# Interface variants of an antibody Fv against the bacterial nucleoid-associated protein ENS75_19035

Target, ENS75_19035: MQNMGNLIKKMQQDMEKMQKELGDSELVGEDPSKKVTCKVNGHKEVLEIKIDPSVMDPDDPSLLEDLVLFAVRDAMTKAEEHAQKKMGSITKGLPMPNIPGLKF

Starting Fv, numbered sequentially along each chain: VH: QVQLQQSGPRLVRPSQTLSLTCAISGDSITNKHGFWSWIRQSPSRGLEWLGRTSGPKEDFNDYAVSVKSRITVNPDTSRNQFTLQLNSVTPEDTALYYCARTTYRRSLPAIAFDYWGQGTLVTVSS VL: QSALTQPASVSGSPGQSITISCTGTSSDVGVLQFLSWYQQHPDKAPKVLLYEVTKRASGVSSRFSGSKSGNTASLTISGLQAEDQADYHCSSLLSAGTYVFGGGTKLTVL

Computed backbone of the complex, before any changes:
Amino acid sequence: MQNMGNLIKKMQQDMEKMQKELGDSELVGEDPSKKVTCKVNGHKEVLEIKIDPSVMDPDDPSLLEDLVLFAVRDAMTKAEEHAQKKMGSITKGLPMPNIPGLKF
Amino acid sequence: QVQLQQSGPRLVRPSQTLSLTCAISGDSITNKHGFWSWIRQSPSRGLEWLGRTSGPKEDFNDYAVSVKSRITVNPDTSRNQFTLQLNSVTPEDTALYYCARTTYRRSLPAIAFDYWGQGTLVTVSS
Amino acid sequence: QSALTQPASVSGSPGQSITISCTGTSSDVGVLQFLSWYQQHPDKAPKVLLYEVTKRASGVSSRFSGSKSGNTASLTISGLQAEDQADYHCSSLLSAGTYVFGGGTKLTVL
Repeated sequence: MQNMGNLIKKMQQDMEKMQKELGDSELVGEDPSKKVTCKVNGHKEVLEIKIDPSVMDPDDPSLLEDLVLFAVRDAMTKAEEHAQKKMGSITKGLPMPNIPGLKF
Repeated sequence: QVQLQQSGPRLVRPSQTLSLTCAISGDSITNKHGFWSWIRQSPSRGLEWLGRTSGPKEDFNDYAVSVKSRITVNPDTSRNQFTLQLNSVTPEDTALYYCARTTYRRSLPAIAFDYWGQGTLVTVSS
Repeated sequence: QSALTQPASVSGSPGQSITISCTGTSSDVGVLQFLSWYQQHPDKAPKVLLYEVTKRASGVSSRFSGSKSGNTASLTISGLQAEDQADYHCSSLLSAGTYVFGGGTKLTVL
């Protein structure tokens, strides 16, 4: 009883720390041509988009649209992988009770 | 309708430069959505991507780490083609060489090699 | 040593379904979002079958389908036919601008 209560409290503290660390982390996605980058944090919030002027072509707007789409998709994939690794480290070697507020 | 036609020598001596050409019809080397790659195939390594160019206004090409110090891929706008130069070859460079196109236009097989040249078997031997 | 691992060979009888796997062995491959599959008959250049894991290239039979789970992508060929006997390759974009191929899988139709 007491050991389970202390474990639950420790896991809640670790989850709060993880959520803060995810918000402080940055991941950068690129399109295949390296002309557009998208920076996100571990919560998948978009922080910055940079675009090389060479792909700003008003006669072919689909070029930039495709490059931005690829860069954003790449950033979101990296953020998801990062968040899953962080969650794995919190649950490593511990019982997995049903804990209120635990996302996994 | 896109066709890639390869040309170049089939025998190269060790320490020399392997040079191949890929002529493009049905598309343009200046296609802003296009990347133009060289790929080789050997029994020991299978298919191996070597490098690419995005065309004449591209400030960077990309090359595989394994050949980065020896390779150059150059576009040629006037002839609508691109070339491979691989310096200081050894028998380990003996392979079937392909050129191929990648595009990232959404209406096409994006990020895939959708058109390939016919292949050129290059032997590096004394 | 490829960052993508395929079985060296698979076999099946006409009319059966077979599956060829392609497993990412390095963090550089990521989640295989841009994985493509190629068919190569003897003495021919590879031909694209699938791109972005599940999308069929133009003119490719619906007998070819793709999926992924975790770091493994799969090519499934249903209703196996004699002309399906070929080598099959997977490929993925690594970091921006670079590509890797799997080692290839020889499919034998018995």

All structures and outcomes here are computed predictions, not experimental measurements.

## 1. VH Phe35, VH Tyr104 and VL Gly97

The first candidate changes VH Phe35 to Tyr, VH Tyr104 to Glu and VL Gly97 to Glu. On the target, Phe35 contacts Pro32 and Ser33; Tyr104 contacts Ser33, Leu63, Leu67 and Phe70; and Gly97 grazes Pro32 and Lys34.

Against the template (the best design so far), these replacements are predicted to give a poorer binder. No reliable pose emerges, but a carboxylate may suit Tyr104's largely nonpolar surroundings badly.

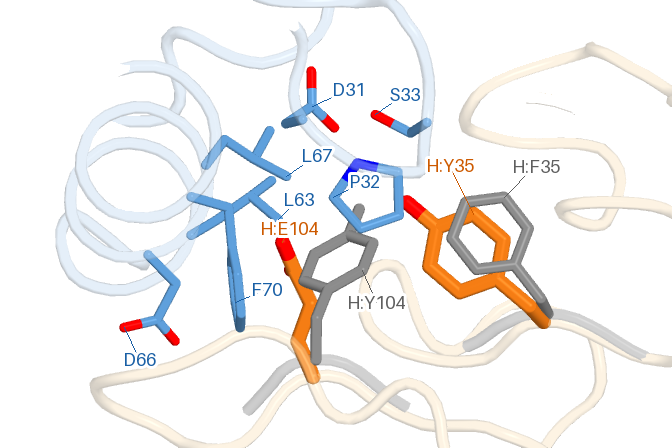
VH Tyr104 to Glu and Phe35 to Tyr, overlaid on the template's pose (old side chains gray, new orange), with target Pro32, Ser33, Leu63, Leu67 and Phe70 (blue). The close-ups each come from a single predicted structure, whose polar contacts are dashed; the description keeps to bonds found in a majority of the models.

## 2. VH Ile111

VH Ile111, which lies against target Pro32 and Phe70, becomes Leu. Relative to the template, the modelled association is essentially unaltered, so Ile stays. Leucine, similarly sized and nonpolar, meets the same residues, although some VL contacts lapse.

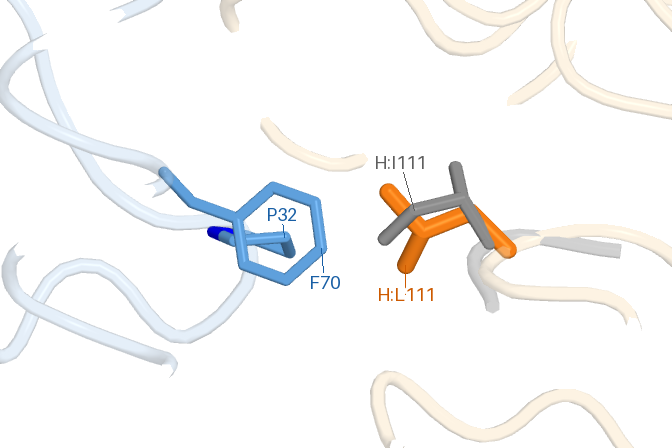
VH Ile111 to Leu, with target Pro32 and Phe70.

## 3. VH Tyr104, VH Arg106 and VL Val31

VH Tyr104 to Phe accompanies VH Arg106 to Ile and VL Val31 to Ala. Tyr104 covers the nonpolar patch; Arg106 forms salt bridges with target Glu65 and Asp66 and touches Leu69; Val31 meets target Thr77 and Glu81.

The predicted effect on binding is unfavorable. The pose is uncertain, though lost charge pairing is a plausible contributor.

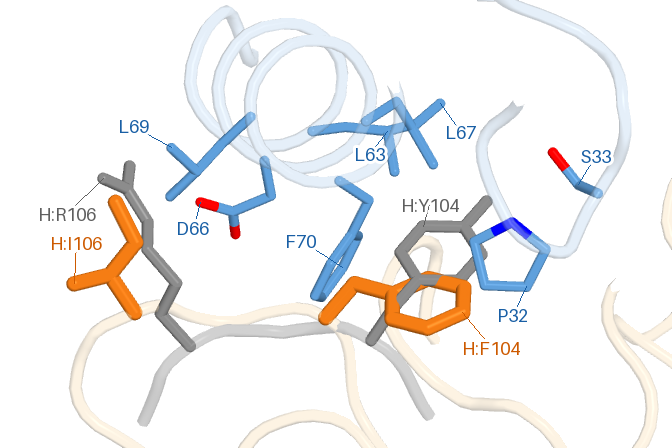
VH Tyr104 to Phe and Arg106 to Ile, with target Leu63, Asp66, Leu67, Leu69 and Phe70.

## 4. VH Arg106, VL Phe34 and VL Leu93

This candidate changes the salt-bridging VH Arg106 to Trp, VL Phe34 to Tyr and VL Leu93 to Ile. Phe34 rests against target Phe70 and Arg73, while Leu93 brushes target Pro32.

The set is expected to bind less well than the template. It cannot be placed confidently, but again removes a positive charge facing acidic residues, which may matter.

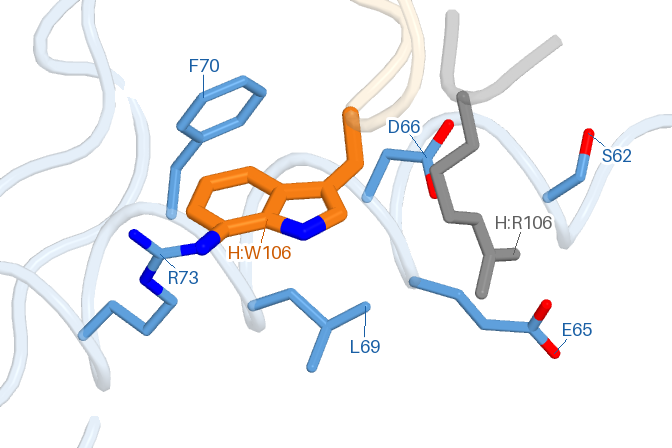
VH Arg106 to Trp, with target Glu65, Asp66 and Leu69.

## 5. VH Pro56 and VL Ala96

VH Pro56 to Phe is paired with VL Ala96 to Gly. Pro56 has no stable partner; Ala96 touches target Glu30, Pro32 and Lys34.

The computed association hardly changes, and the template stands. Phe56 reaches target Leu63, which VH Tyr104 releases, and Gly96 keeps only a backbone hydrogen bond to target Lys34. Gains and losses may cancel.

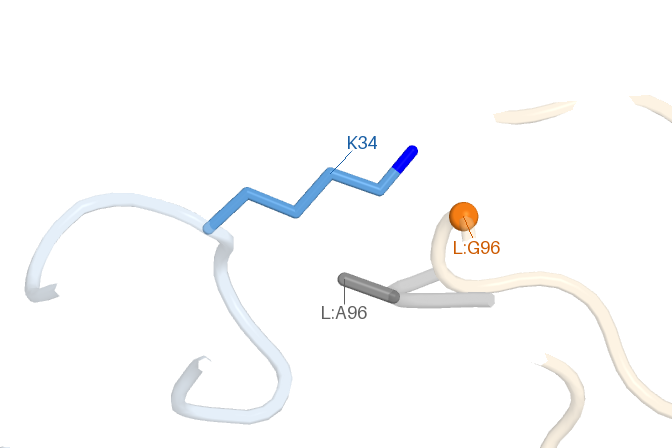
VL Ala96 to Gly near target Lys34, with the template overlaid on the new pose.

## 6. VH Phe35 and VH Tyr104

VH Phe35 to Asp and VH Tyr104 to Asn replace rings that together cover target Pro32, Ser33, Leu63, Leu67 and Phe70. The prediction for binding is unfavorable. No dependable pose results, but small polar groups probably match this mostly hydrophobic surface poorly.

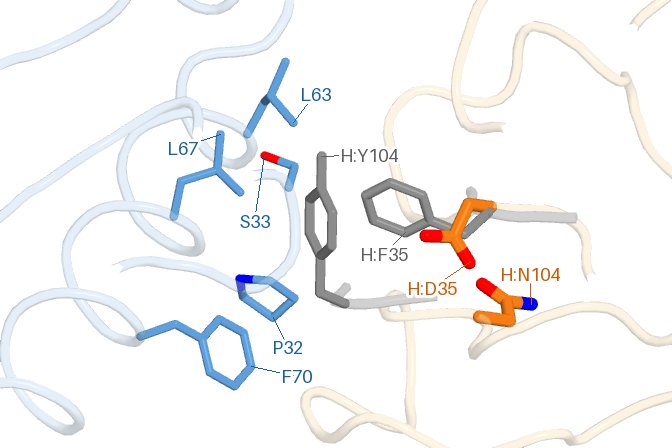
VH Tyr104 to Asn and Phe35 to Asp, overlaid on the template's pose, with target Pro32, Ser33, Leu63, Leu67 and Phe70.

## 7. VH Arg52 and VL Phe34

VH Arg52 to Phe joins VL Phe34 to Tyr. Arg52 hydrogen-bonds to the backbone of target Pro32, and Phe34 contacts target Phe70 and Arg73.

Against the template, the pair is predicted to make a poorer binder. Its placement is unresolved, although a phenyl ring cannot supply arginine's hydrogen bond.

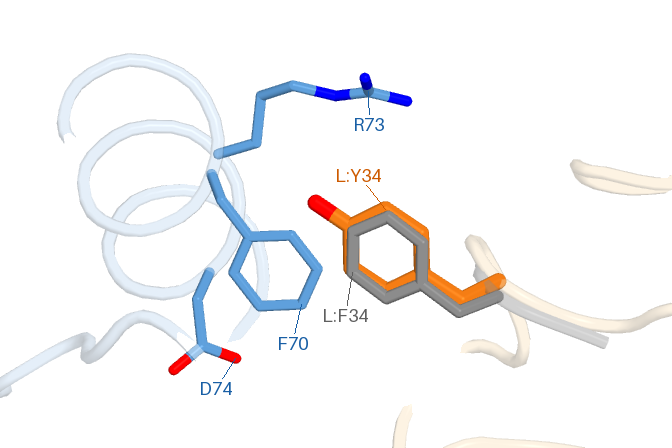
VL Phe34 to Tyr, with target Phe70, Arg73 and Asp74.

## 8. VH Lys57

VH Lys57, which has no persistent target contact, becomes Leu. The modelled association stays about level, and Lys is retained. A few contacts lapse elsewhere, but leucine also finds no partner, which probably explains the indifference.

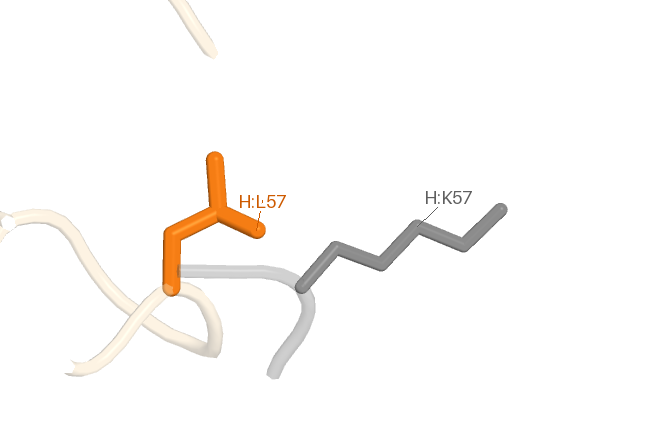
VH Lys57 to Leu, with no target residue near enough to draw.

## 9. VL Phe34

VL Phe34 to Tyr, beside target Phe70 and Arg73, is now tested alone. The predicted effect is neutral, leaving the template unchanged. Tyrosine keeps the Phe70 contact but loses Arg73. This tolerance suggests that the accompanying replacements drive the losses in candidates 4 and 7, implicating VH Arg52 to Phe in the latter.

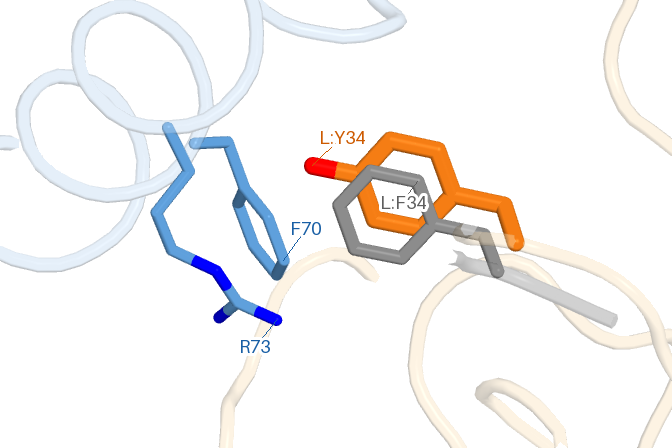
VL Phe34 to Tyr, with target Phe70 and Arg73.

## 10. VH Pro56, VH Tyr104 and VL Phe34

VH Pro56 to Phe and VL Phe34 to Tyr return with VH Tyr104 to Val. On the target, Pro56 holds nothing steadily, Phe34 meets Phe70 and Arg73, and Tyr104 spans Ser33, Leu63, Leu67 and Phe70.

The combination is predicted to give a better binder and becomes the template. Val104 sits against target Pro32 and Leu67, Tyr34 hydrogen-bonds to the backbone of target Phe70, and Phe56 lacks a consistent partner. A compact hydrophobe may fit position 104 better than rings or polar groups, but no candidate isolates it.

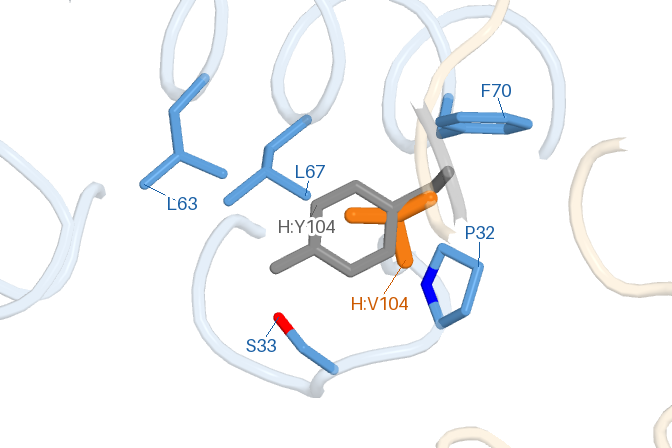
VH Tyr104 to Val, with target Pro32, Ser33, Leu63, Leu67 and Phe70.

## 11. VL Leu93 and VL Ala96

This candidate changes VL Leu93 to Tyr and VL Ala96 to Gly. In the current template, Leu93 contacts target Pro32, while Ala96 only skims target Glu30 and Lys34.

The pair greatly strengthens the predicted association, and both are carried forward. Tyr93 stays on Pro32, Gly96 makes a backbone hydrogen bond to Lys34, and VL Ser95 gains hydrogen bonds to target Asp74 and Lys78. The larger ring and flexible glycine may together reseat the loop; their shares cannot be separated.

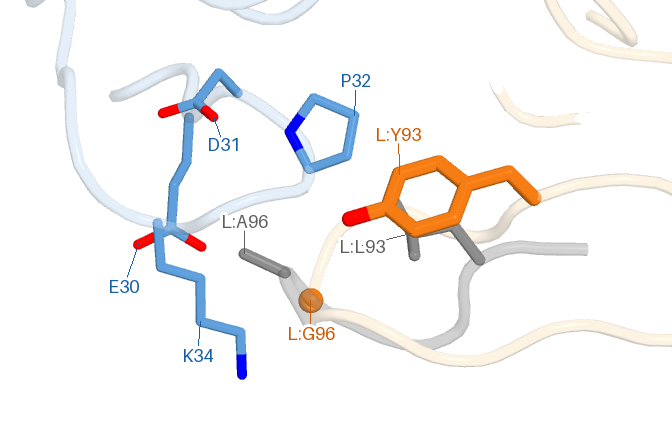
VL Ala96 to Gly and Leu93 to Tyr, with target Glu30, Pro32 and Lys34.

## 12. VH Arg52 and VH Arg105

VH Arg52 to Gln accompanies VH Arg105 to Asn. Arg52 bonds to the target's Pro32 backbone, near the like-charged Lys34; Arg105 forms a salt bridge with target Asp60 and a hydrogen bond with Ser62.

The computed effect on binding is unfavorable. Gln52 makes no lasting contact, and Asn105 scarcely reaches target Asp66. The shorter, neutral side chains apparently lose more than any relief of repulsion returns.

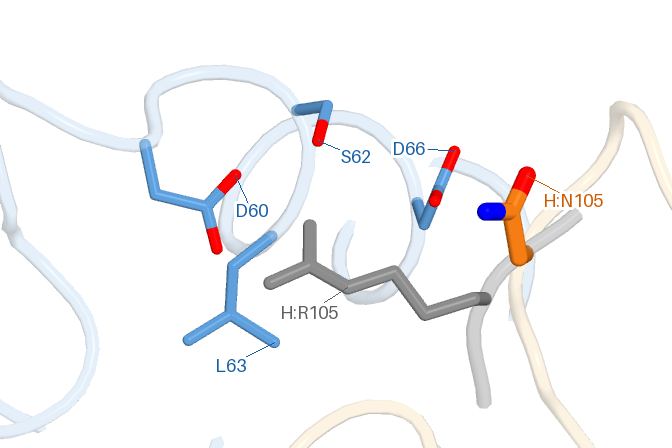
VH Arg105 to Asn, with target Asp60, Ser62 and Asp66.

## 13. VH Ile111

VH Ile111 to Leu is repeated in the current template, where Ile111 still contacts target Pro32 and Phe70. It is predicted to yield a better binder and is kept. Leucine has the same partners, so contacts do not explain the gain. The contrast with candidate 2 suggests that its shape suits the remodelled surroundings.

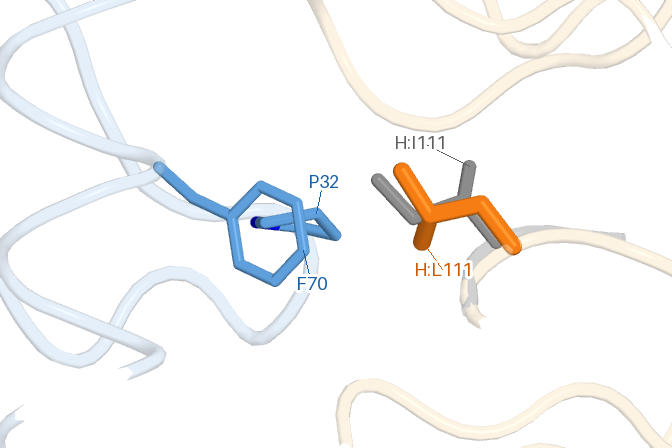
VH Ile111 to Leu, with target Pro32 and Phe70.

## 14. VH Leu111

VH Leu111, against target Pro32 and Phe70, becomes Tyr. Relative to the template, this sharply weakens the modelled association, and Leu remains. Tyrosine touches both residues, but Phe70 gains contact with VH Val104 and Ala110 while losing VH Arg106. The bulky, polar-tipped ring may disturb a closely fitted site.

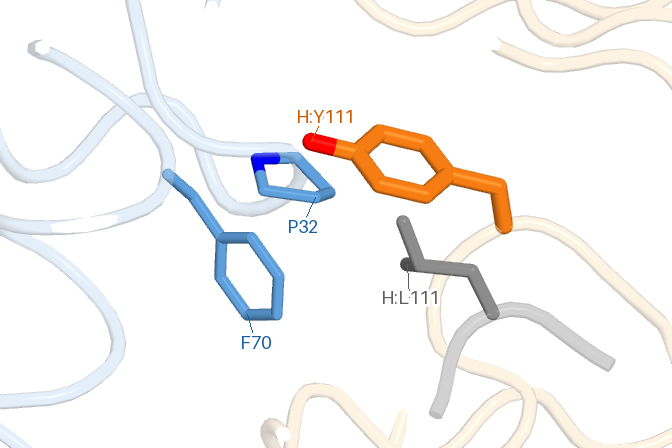
VH Leu111 to Tyr, with target Pro32 and Phe70.

## 15. VH Phe60

VH Phe60, which lies over target Ser33 and Lys34, becomes Leu. The prediction for binding is neutral, so Phe stays. Leucine retains only Ser33, suggesting that the ring's contact with Lys34 contributes little.

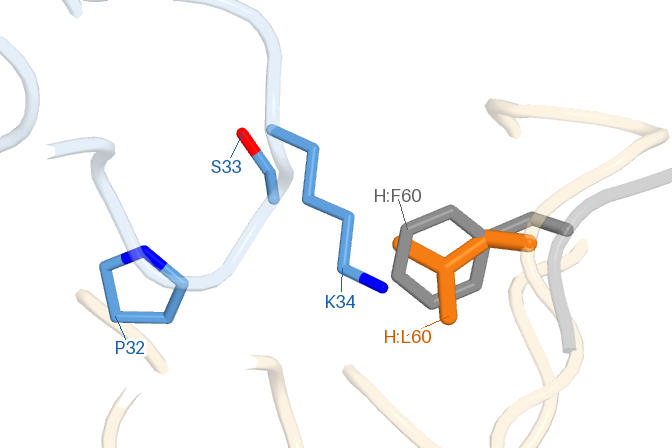
VH Phe60 to Leu, with target Pro32, Ser33 and Lys34.

## What the predictions favor

The best design is candidate 13, predicted to bind far better than the start. It carries VH Phe56, Val104 and Leu111 with VL Tyr34, Tyr93 and Gly96.

Final sequence: VH: QVQLQQSGPRLVRPSQTLSLTCAISGDSITNKHGFWSWIRQSPSRGLEWLGRTSGFKEDFNDYAVSVKSRITVNPDTSRNQFTLQLNSVTPEDTALYYCARTTVRRSLPALAFDYWGQGTLVTVSS VL: QSALTQPASVSGSPGQSITISCTGTSSDVGVLQYLSWYQQHPDKAPKVLLYEVTKRASGVSSRFSGSKSGNTASLTISGLQAEDQADYHCSSYLSGGTYVFGGGTKLTVL

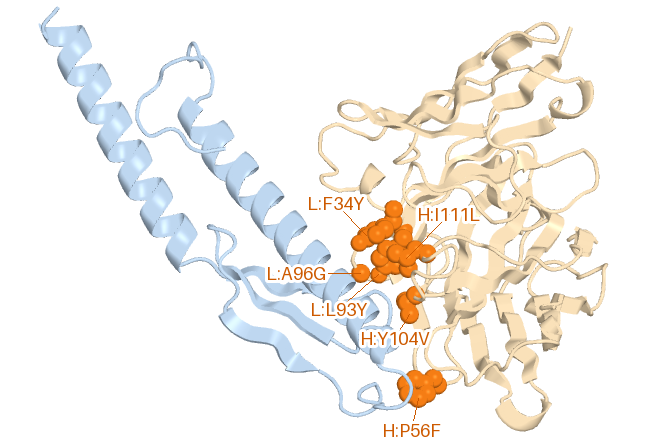
The final complex, with the target pale blue, the binder pale orange and side chains differing from the start as orange spheres.

The predictions favor closely fitted nonpolar cover for target Pro32, Leu67 and Phe70: aliphatic side chains at VH 104 and 111, flanked by aromatic rings at VH 35, VL 34 and VL 93. Glycine at VL 96 accompanies hydrogen bonding from its loop to target Lys34 and Asp74. Of the retained replacements, only VH Leu111 shows a benefit on its own, and only in the later background.

Around this core, the favored design keeps long, basic side chains at VH 52, 105 and 106, facing the target's Pro32 backbone, Asp60 and Asp66 respectively. Salt bridges from VH Lys32, VH Asp62 and VL Glu52 to target Asp57, Lys34 and Arg73 persist but are untested. VH 57 and 60 tolerate leucine.

Tyrosine at VH 111 is the clearest choice to avoid. Combined replacements also argue against removing those arginines or placing acidic or small polar residues at VH 35 and 104.